# A minibinder against an Activator of Hsp90 ATPase homologue 1/2-like C-terminal domain-containing protein

Target sequence: MGFLKAEIEVSSSIELVWWAWTRKERLVQWFAPDATIEPYLGGAYELYFNPANRDQMGTKGCIITHFEPKERLGFTWKGPDEFADTMNHEDALTYVLVTLSETAGKTQVLVEHFGWKEGEEWEKARGWHEMAWSHVLGSLKSALESGKGDLCCSPQAAAHQG

Starting binder: SGYEDLSEAERKQFRKLLLAFRKYRKKYGDPKGFNQENIRRMADDFVALSDVTDADELLDIVDSFFDKNEDDFDDKDFAKKFKDILRKILKQ

Predicted complex (target, then binder):
């Protein structure tokens, strides 16, 4: 089926962009208020958009499926609770692939999000994530270029925007 | 080829194997031979049997991998320990 594609160019070294995706201390500046990251193939890639309750609004149980430093990071995904009955079953998780490349001292970040199935509920979930990735990559760019990320607000707002 | 190139059945099996590695690492640590290269090689063998539903046949991959790569490991009980973990995951 179709997949989501989002990309940005960041005026930062590929090393710093890689660490922004793979270190908890960096992730919490731009992606989610809290995280558990085990940086190796099969390690945890868990983002907690509601840090008061890690079982809600997060990617608990998601794991790294690609780990090639400064080149490629892949992980399984879970959507916000609104879409959990549609997309959060272990048999049918979506999955994300982040590809980094460097040109003229800037880093291209390509996000591809796969595993979308057909149906009205899946289309709603996919549409939500398209908007969420746009916001999240803008947050990454802002964090790396100006030192300030833009976490997508409260846990409620983050769950609806990304 | 990567995770995105696998079938749904192959991805399911790959995830089970990765979970077993994670659980092993948390319980027993990171023994000699637990590196990304060996994990990938075992995963390639494991996903090639993605349409196999017999858990014992899937677990034989661990024995075959250990036999083929014995010199990489310093834990003589690796295959037994890993199979015990993987068996529980395969039963759900």
């Amino acid at each position: 089926m179709g997949f989501l594609k989002a990309e940005i160019e960041v005026s930062s070294s590929i090393e710093l962009v890689w660490w922004a995706w793979t270190r908890k201390e960096r992730l919490v500046q731009w992606f989610a208020p809290d995280a558990t990251i085990e940086p190796y193939l099969g390690g945890a890639y868990e983002l907690y958009f509601n840090p008061a309750n890690r079982d809600q609004m997060g990617t608990k149980g998601c794991i790294i499926t690609h780990f090639e430093p400064k080149e490629r990071l892949g992980f399984t995904w879970k959507g916000p609770d609104e879409f959990a009955d549609t997309m959060n079953h272990e048999d049918a998780l979506t999955y994300v692939l982040v590809t980094l490349s460097e040109t003229a001292g800037k880093t291209q970040v390509l996000v591809e999000h796969f595993g979308w199935k057909e149906g009205e509920e899946w289309e709603k979930a996919r549409g939500w994530h398209e908007m969420a990735w746009s916001h999240v990559l803008g947050s990454l760019k802002s964090a790396l270029e100006s030192g300030k990320g833009d976490l997508c607000c409260s846990p409620q707002a983050a769950a609806h925007q990304g | 080829s990567g995770y995105e190139d696998l079938s749904e059945a192959e991805r399911k099996q790959f995830r089970k194997l990765l979970l077993a590695f994670r659980k092993y690492r948390k319980k027993y640590g990171d023994p000699k031979g637990f590196n990304q290269e060996n994990i990938r090689r075992m995963a390639d063998d494991f996903v090639a049997l993605s349409d196999v539903t017999d858990a014992d046949e899937l677990l034989d991959i661990v024995d075959s991998f250990f036999d083929k790569n014995e010199d990489d490991f310093d834990d003589k009980d690796f295959a037994k320990k890993f199979k015990d973990i993987l068996r529980k995951i395969l039963k759900q």

All structures and binding outcomes described here are computed, not measured.

## Helix 1 and the outlying loops

Step 1 applies R11Y, R15V and I39T to the starting design, the first baseline. The binder's Arg11 hydrogen-bonds to and lies against target Tyr95, Arg15 rests on target Ile63 and bonds to the Glu90 backbone, and Ile39 touches target Leu41. The variant ranks lower. Tyr11 and Thr39 keep the packing, but both arginine hydrogen bonds are gone, and Val15 only grazes target Ile63 and Thr76. Valine probably cannot replace a long side chain that offers both a nonpolar stem and a polar tip, although the mutations are not tested separately.

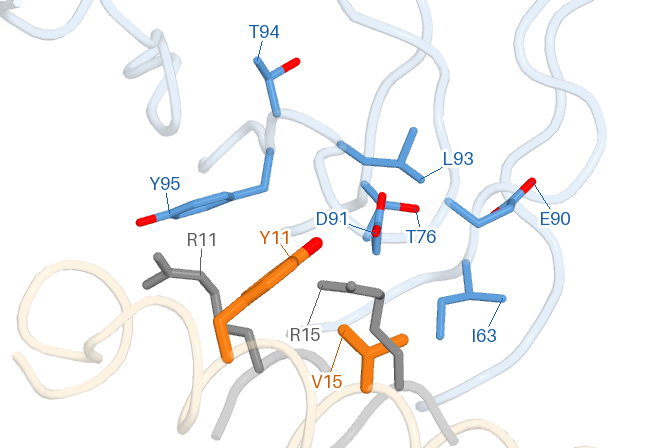
R15V and R11Y near target Ile63, Thr76, Glu90 and Tyr95, with old side chains in gray, new ones in orange and target residues in blue. Each close-up shows one of several predicted models, with close polar atoms joined by dashes; the text counts only contacts that most of the models share.

Step 2 makes V52S and E70G, at binder loop positions with no lasting contact with the target. The ranking is essentially unchanged, and the baseline stays. Neither new residue reaches the target, which may be why the swaps matter so little.

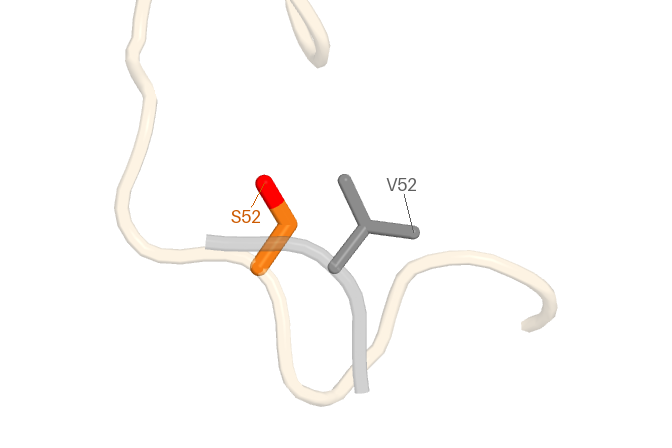
V52S, with no target residue near enough to draw.

## Around target Leu41 and the binder's framework

Step 3 combines F14Y, F21Y and D74E. In helix 1, Phe14 brushes target Leu41 and Thr65, while Phe21 and the loop residue Asp74 have no stable partner on the target. The prediction comes out about level, so nothing is carried forward. Tyr21 now leans on target Leu41, Tyr14 just skims it, and Glu74 stays clear. The binder loses its Ile39 contact with Leu41 and its Arg11 hydrogen bond to Tyr95, so gains and losses may cancel.

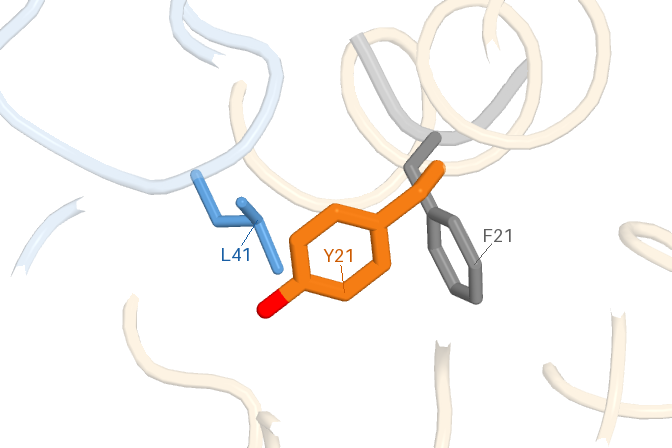
F21Y beside target Leu41.

Step 4 tries R41K in helix 2 and K68Q in helix 3 of the binder, where neither original residue engages the target. This is a much poorer predicted binder. The replacements make no lasting contact either, and at target Leu41 the binder's Asn69 arrives as Ile39 leaves. Such small shifts do not explain the size of the drop.

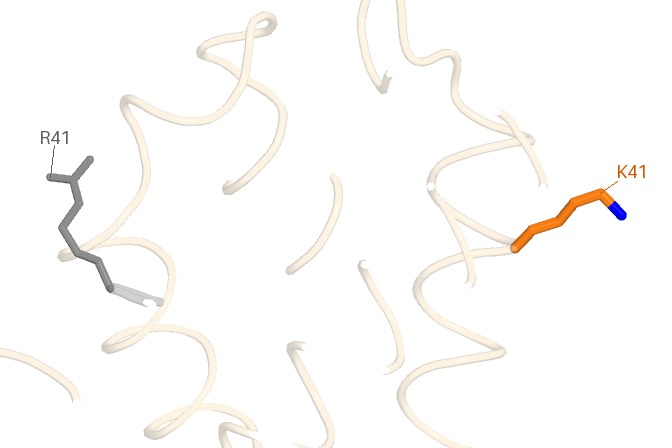
R41K, with the old binder overlaid on the new pose and no target residue within drawing range.

In step 5, F21Y is paired with N69L, a loop mutation. Neither Phe21 nor Asn69 holds onto the target in the baseline. The variant ranks about the same and is set aside. Both Tyr21 and Leu69 settle against target Leu41, while the binder's Ile39 again lets go. An exposed leucine is a natural partner for nonpolar side chains, but these may simply replace one contact with another.

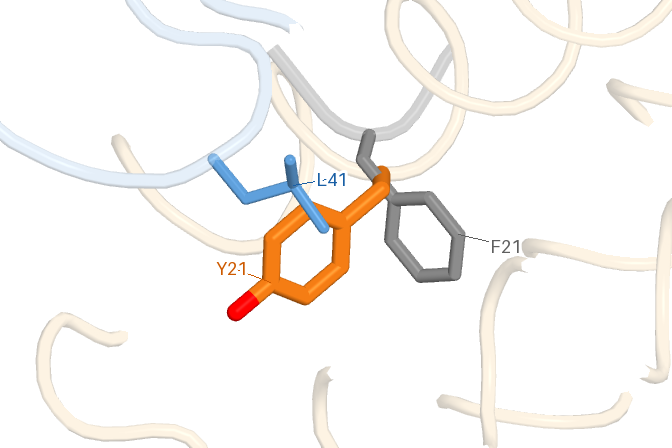
F21Y and the neighboring target residue Leu41.

Step 6 puts F21Y together with Q13N in helix 1 and F73K in a loop, all at positions without a settled target contact. The modelled interaction gets weaker. Tyr21 and the binder's Phe65 meet target Leu41, Ile39 leaves it, and Asn13 and Lys73 stay off the target. Since the earlier F21Y variants hold level, the other mutations are likelier causes. Replacing an aromatic ring with a charge at position 73 could disturb the binder's own packing.

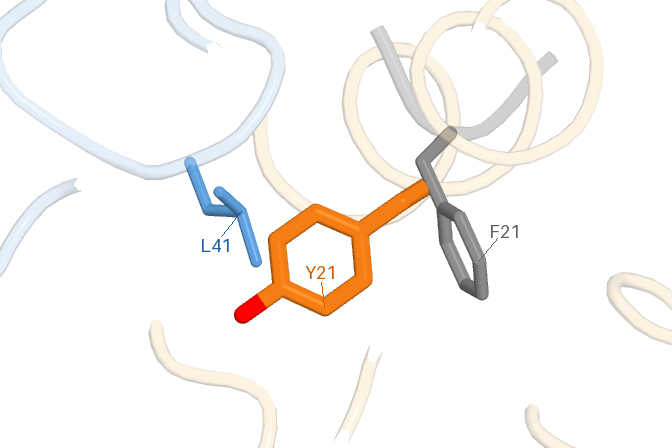
The F21Y site, shown with target Leu41.

Step 7 introduces D74E in a loop and I89V in helix 4, neither replacing a residue that contacts the target. The design falls far behind in the prediction, and no reliable bound arrangement emerges. D74E is tolerated within step 3, which casts suspicion on I89V or the pairing. A shorter side chain might loosen the helical bundle, but the contacts offer no explanation.

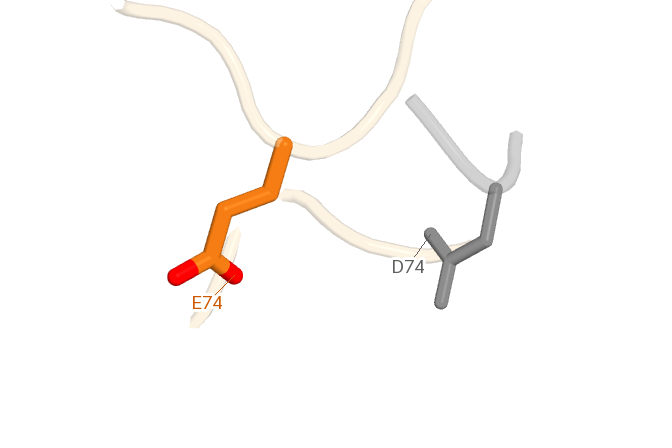
D74E, overlaid on the baseline pose, with no target residue close enough to show.

## The His66 strand and the flanks of helix 1

Step 8 brings together Q13N and K68Q. The binder's Gln13 and Lys68 both lack a persistent target contact. The variant ranks higher and becomes the baseline, carrying both mutations forward.

Asn13 remains off the target, but Gln68 hydrogen-bonds to the backbone of target Thr65 and both bonds to and lies against His66. A neutral amide can donate and accept hydrogen bonds, which suits a histidine and an exposed strand backbone. Elsewhere, the binder's Tyr3, Glu4 and Arg15 gain packing with target His66, Tyr95 and Thr76 respectively, while the Arg11 hydrogen bond and Ile39 contact disappear. Gln68 is a plausible source of the gain, yet it forms none of these bonds in step 4, and each mutation has already appeared in a lower-ranking variant. The benefit seems to depend on the combination.

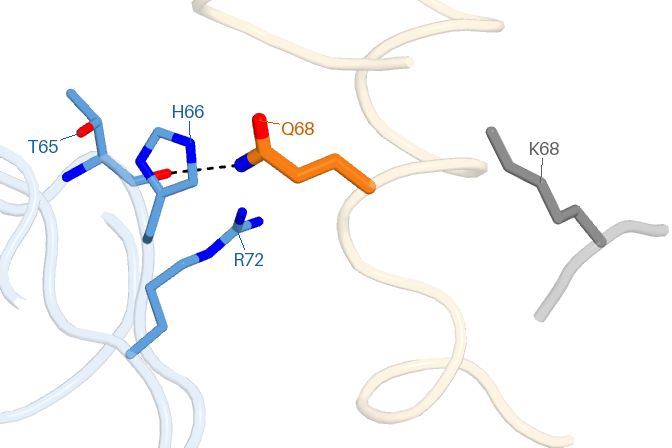
K68Q near target Thr65, His66 and Arg72, with the old binder overlaid on the new pose.

Step 9 makes E4N, R11F and R22P. Glu4, in the binder's opening loop, hydrogen-bonds to target His66, forms a salt bridge with Arg72 and rests against Tyr95. Arg11 also lies on target Tyr95, and Arg22 pairs with target Glu38 while covering Gly42 and Gly43. The variant ranks far lower and cannot be placed on the target with confidence. The mutations remove the charges behind both salt bridges, and proline tends to break a helix, so either effect could contribute.

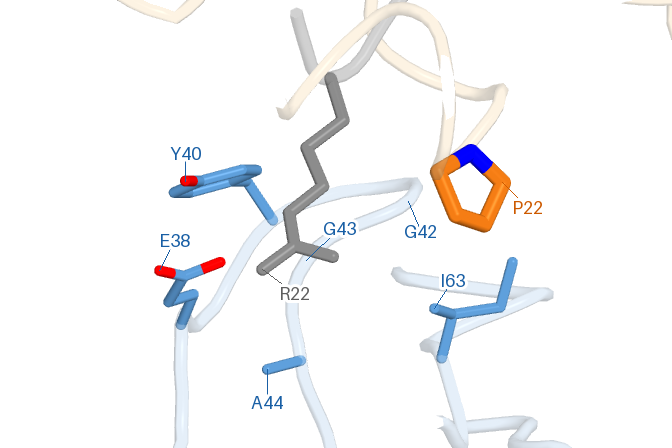
R22P, overlaid on the baseline pose near target Glu38, Tyr40, Gly42 and Gly43.

Step 10 applies E4I and R11V, changing the binder's glutamate at target His66, Arg72 and Tyr95 and its arginine at Tyr95. Predicted binding is much weaker, again without a dependable pose. Arg22 is intact this time, so changing positions 4 and 11 is enough to do the damage. Isoleucine cannot supply glutamate's polar bonds, and valine may be too short to reach the tyrosine.

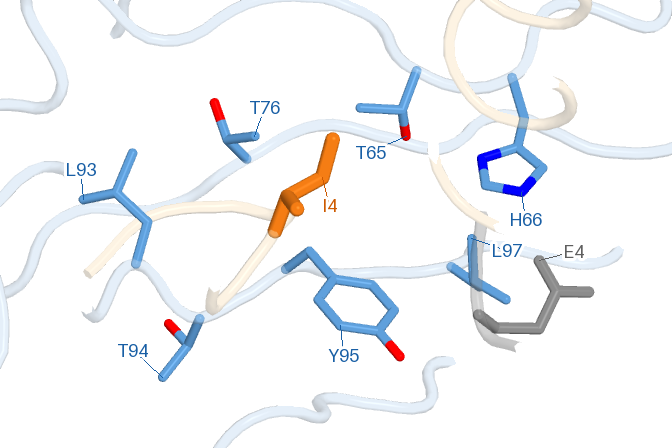
E4I, overlaid on the baseline pose beside target Thr65, His66 and Tyr95.

Step 11 tests R22K and N69Y. In this baseline, Arg22 contacts target Glu38, Gly42 and Gly43, and Asn69 touches target Leu41. The result is a poorer predicted binder. Lys22 makes only glancing contact with target Glu38 and its surroundings, and Tyr69 finds no steady partner. Keeping the positive charge does not preserve the salt bridge here, perhaps because arginine's flat guanidinium group can lie over the glycines while reaching the carboxylate. N69Y may share the responsibility.

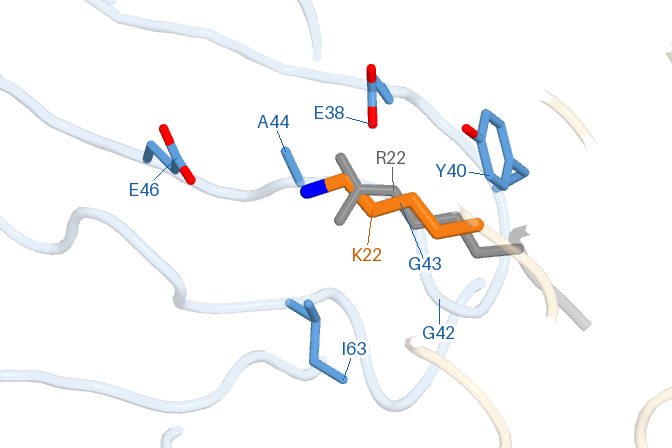
R22K among target Glu38, Gly42, Gly43, Ala44 and Glu46.

Step 12 consists of Y3F, K12M and Q68E. The binder's Tyr3 sits against target Thr65, His66 and Tyr95, Lys12 forms a salt bridge with target Asp91, and Gln68 bonds to target Thr65 and His66. The design comes out behind in the prediction. The pose shifts, with Phe3 exchanging Thr65 for target Phe114, Met12 touching Asp91 without a charge pair, and Glu68 disengaging. The binder's Glu4 also loses its hold on His66, Arg72 and Tyr95. Glutamate's side chain normally cannot donate a hydrogen bond as glutamine's does, which may help explain the loss at the strand.

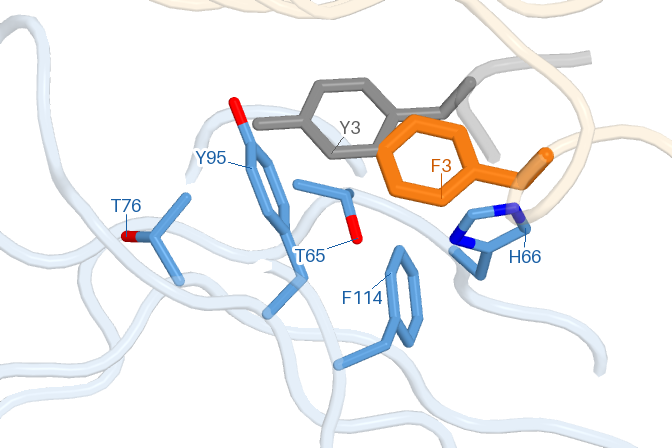
Y3F with target Thr65, His66, Tyr95 and Phe114.

## Target Ile63, Leu41 and the charged rim

Step 13 combines L19K and F21Y in helix 1 with A48K in helix 2. Leu19 touches target Ile63, whereas Phe21 and Ala48 have no regular target contact. The modelled interaction gets stronger, and all three mutations enter the baseline. Tyr21 lies against target Leu41, this time without the loss of the binder's other contacts there, and neither lysine engages the target. The added packing may help, as might the lysines' positive charge opposite a site with several acidic residues. F21Y brings no gain in its earlier combinations, so it cannot take sole credit.

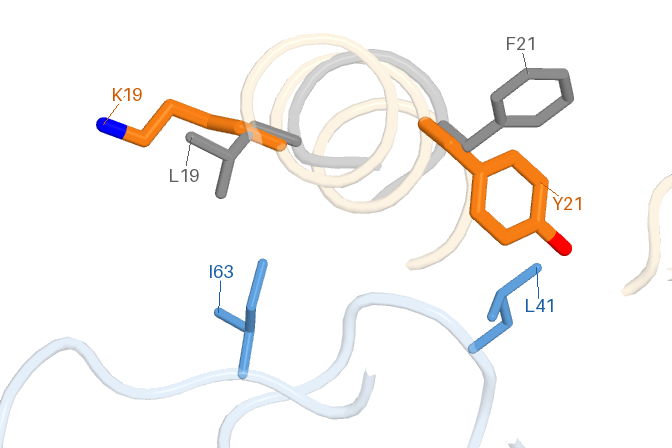
L19K and F21Y with target Leu41 and Ile63.

Step 14 makes E8H, Y21N and Q68D. Glu8, in helix 1, forms a salt bridge with target Lys117, Tyr21 covers target Leu41, and Gln68 bonds to target Thr65 and His66. The variant ranks far lower, with no trustworthy model of the complex. It gives up an acid, an aromatic ring and an amide at separate patches, and their effects cannot be untangled. Aspartate may share the donor problem of Glu68 in step 12, with a shorter reach as well.

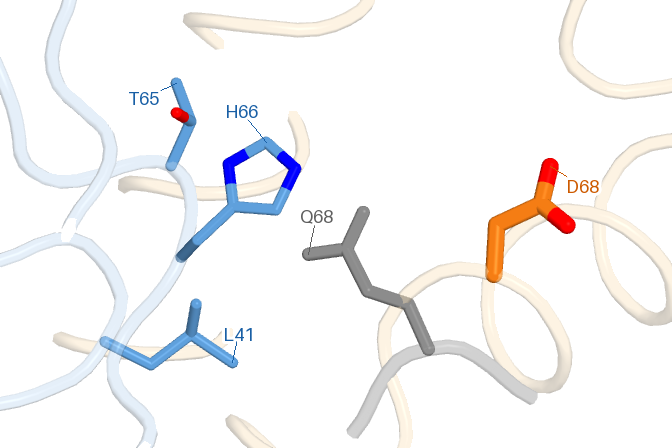
Q68D, overlaid on the baseline pose near target Leu41, Thr65 and His66.

Step 15 introduces E4R, E8R and R11V. The binder's Glu4 and Glu8 pair with target Arg72 and Lys117 respectively, Glu4 also contacts His66 and Tyr95, and Arg11 lies along Tyr95. This design is a far poorer predicted binder, and its placement is uncertain. In the baseline pose, both new arginines would face positive charges, making repulsion a likely factor alongside the shortened side chain at position 11.

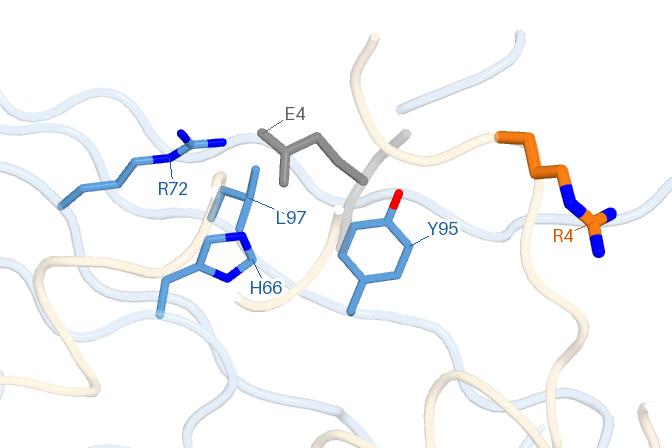
E4R, overlaid on the baseline pose beside target His66, Arg72 and Tyr95.

Step 16 pairs R15Y with N69Y. Arg15 stretches over target Ile63 and Thr76 to bond with the Glu90 backbone, and Asn69 touches target Leu41. The variant comes out far behind in the prediction. Yet Tyr15 contacts target Ile63, Thr76 and Leu93 and hydrogen-bonds to Glu90, while Tyr69 meets Leu41 and bonds to the Thr65 backbone. Meanwhile, the binder loses the Lys12 salt bridge to Asp91, Glu4's packing with Tyr95 and Leu18's with Gly42. The rings may unsettle neighboring interactions, and removing a positive charge near target Glu90 and Asp91 may add to the cost, though the contacts only partly explain so large a drop.

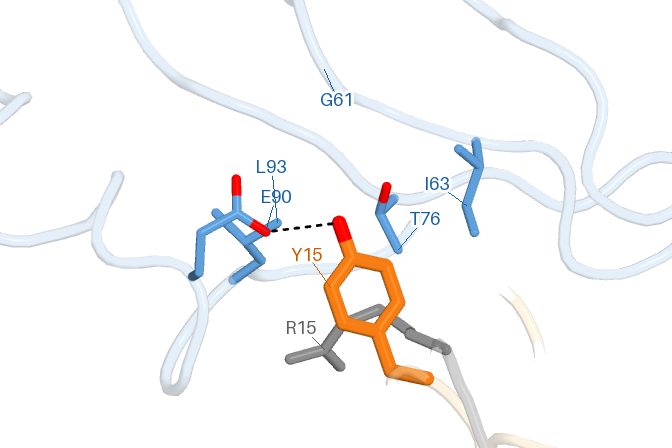
R15Y among target Ile63, Thr76, Glu90 and Leu93.

## The whole interface

The best design is the baseline from step 13, carrying Q13N, L19K, F21Y, A48K and K68Q. It ranks far higher than the starting design, and its interface is predicted with confidence.

Final binder: SGYEDLSEAERKNFRKLLKAYRKYRKKYGDPKGFNQENIRRMADDFVKLSDVTDADELLDIVDSFFDQNEDDFDDKDFAKKFKDILRKILKQ

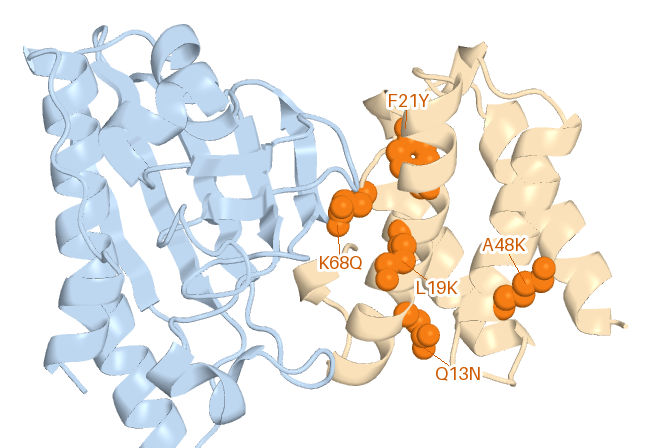
The final complex, with the target in pale blue, the binder in pale orange and side chains that differ from the start as orange spheres.

The predictions favor a nonpolar center on helix 1, with the binder's Leu18 against target Leu41, Gly42, Ile63 and Thr65. The binder's Tyr21, Phe65 and Asn69 also surround Leu41. Along the target's strands, they favor an aromatic Tyr3 over Thr65, His66 and Tyr95, and a neutral amide, Gln68, for the Thr65 backbone and His66.

Around this center, the favored charges complement the target. The binder's Glu4 and Glu8 face Arg72 and Lys117, Lys12 faces Asp91, and Arg22 and Lys26 face Glu38. Long arginines also provide packing, with Arg11 on target Tyr95, Arg15 across Ile63 and Thr76, and Arg25 on Tyr40.

Although every mutation is tested in combination, the predictions argue against removing or reversing the acids at binder positions 4 and 8, replacing the arginines at 11, 15 and 22, or placing an acid at 68 or tyrosine at 69. They also suggest care with framework residues such as the binder's Phe73 and Ile89, since a design can rank lower even when the mutated residues never touch the target.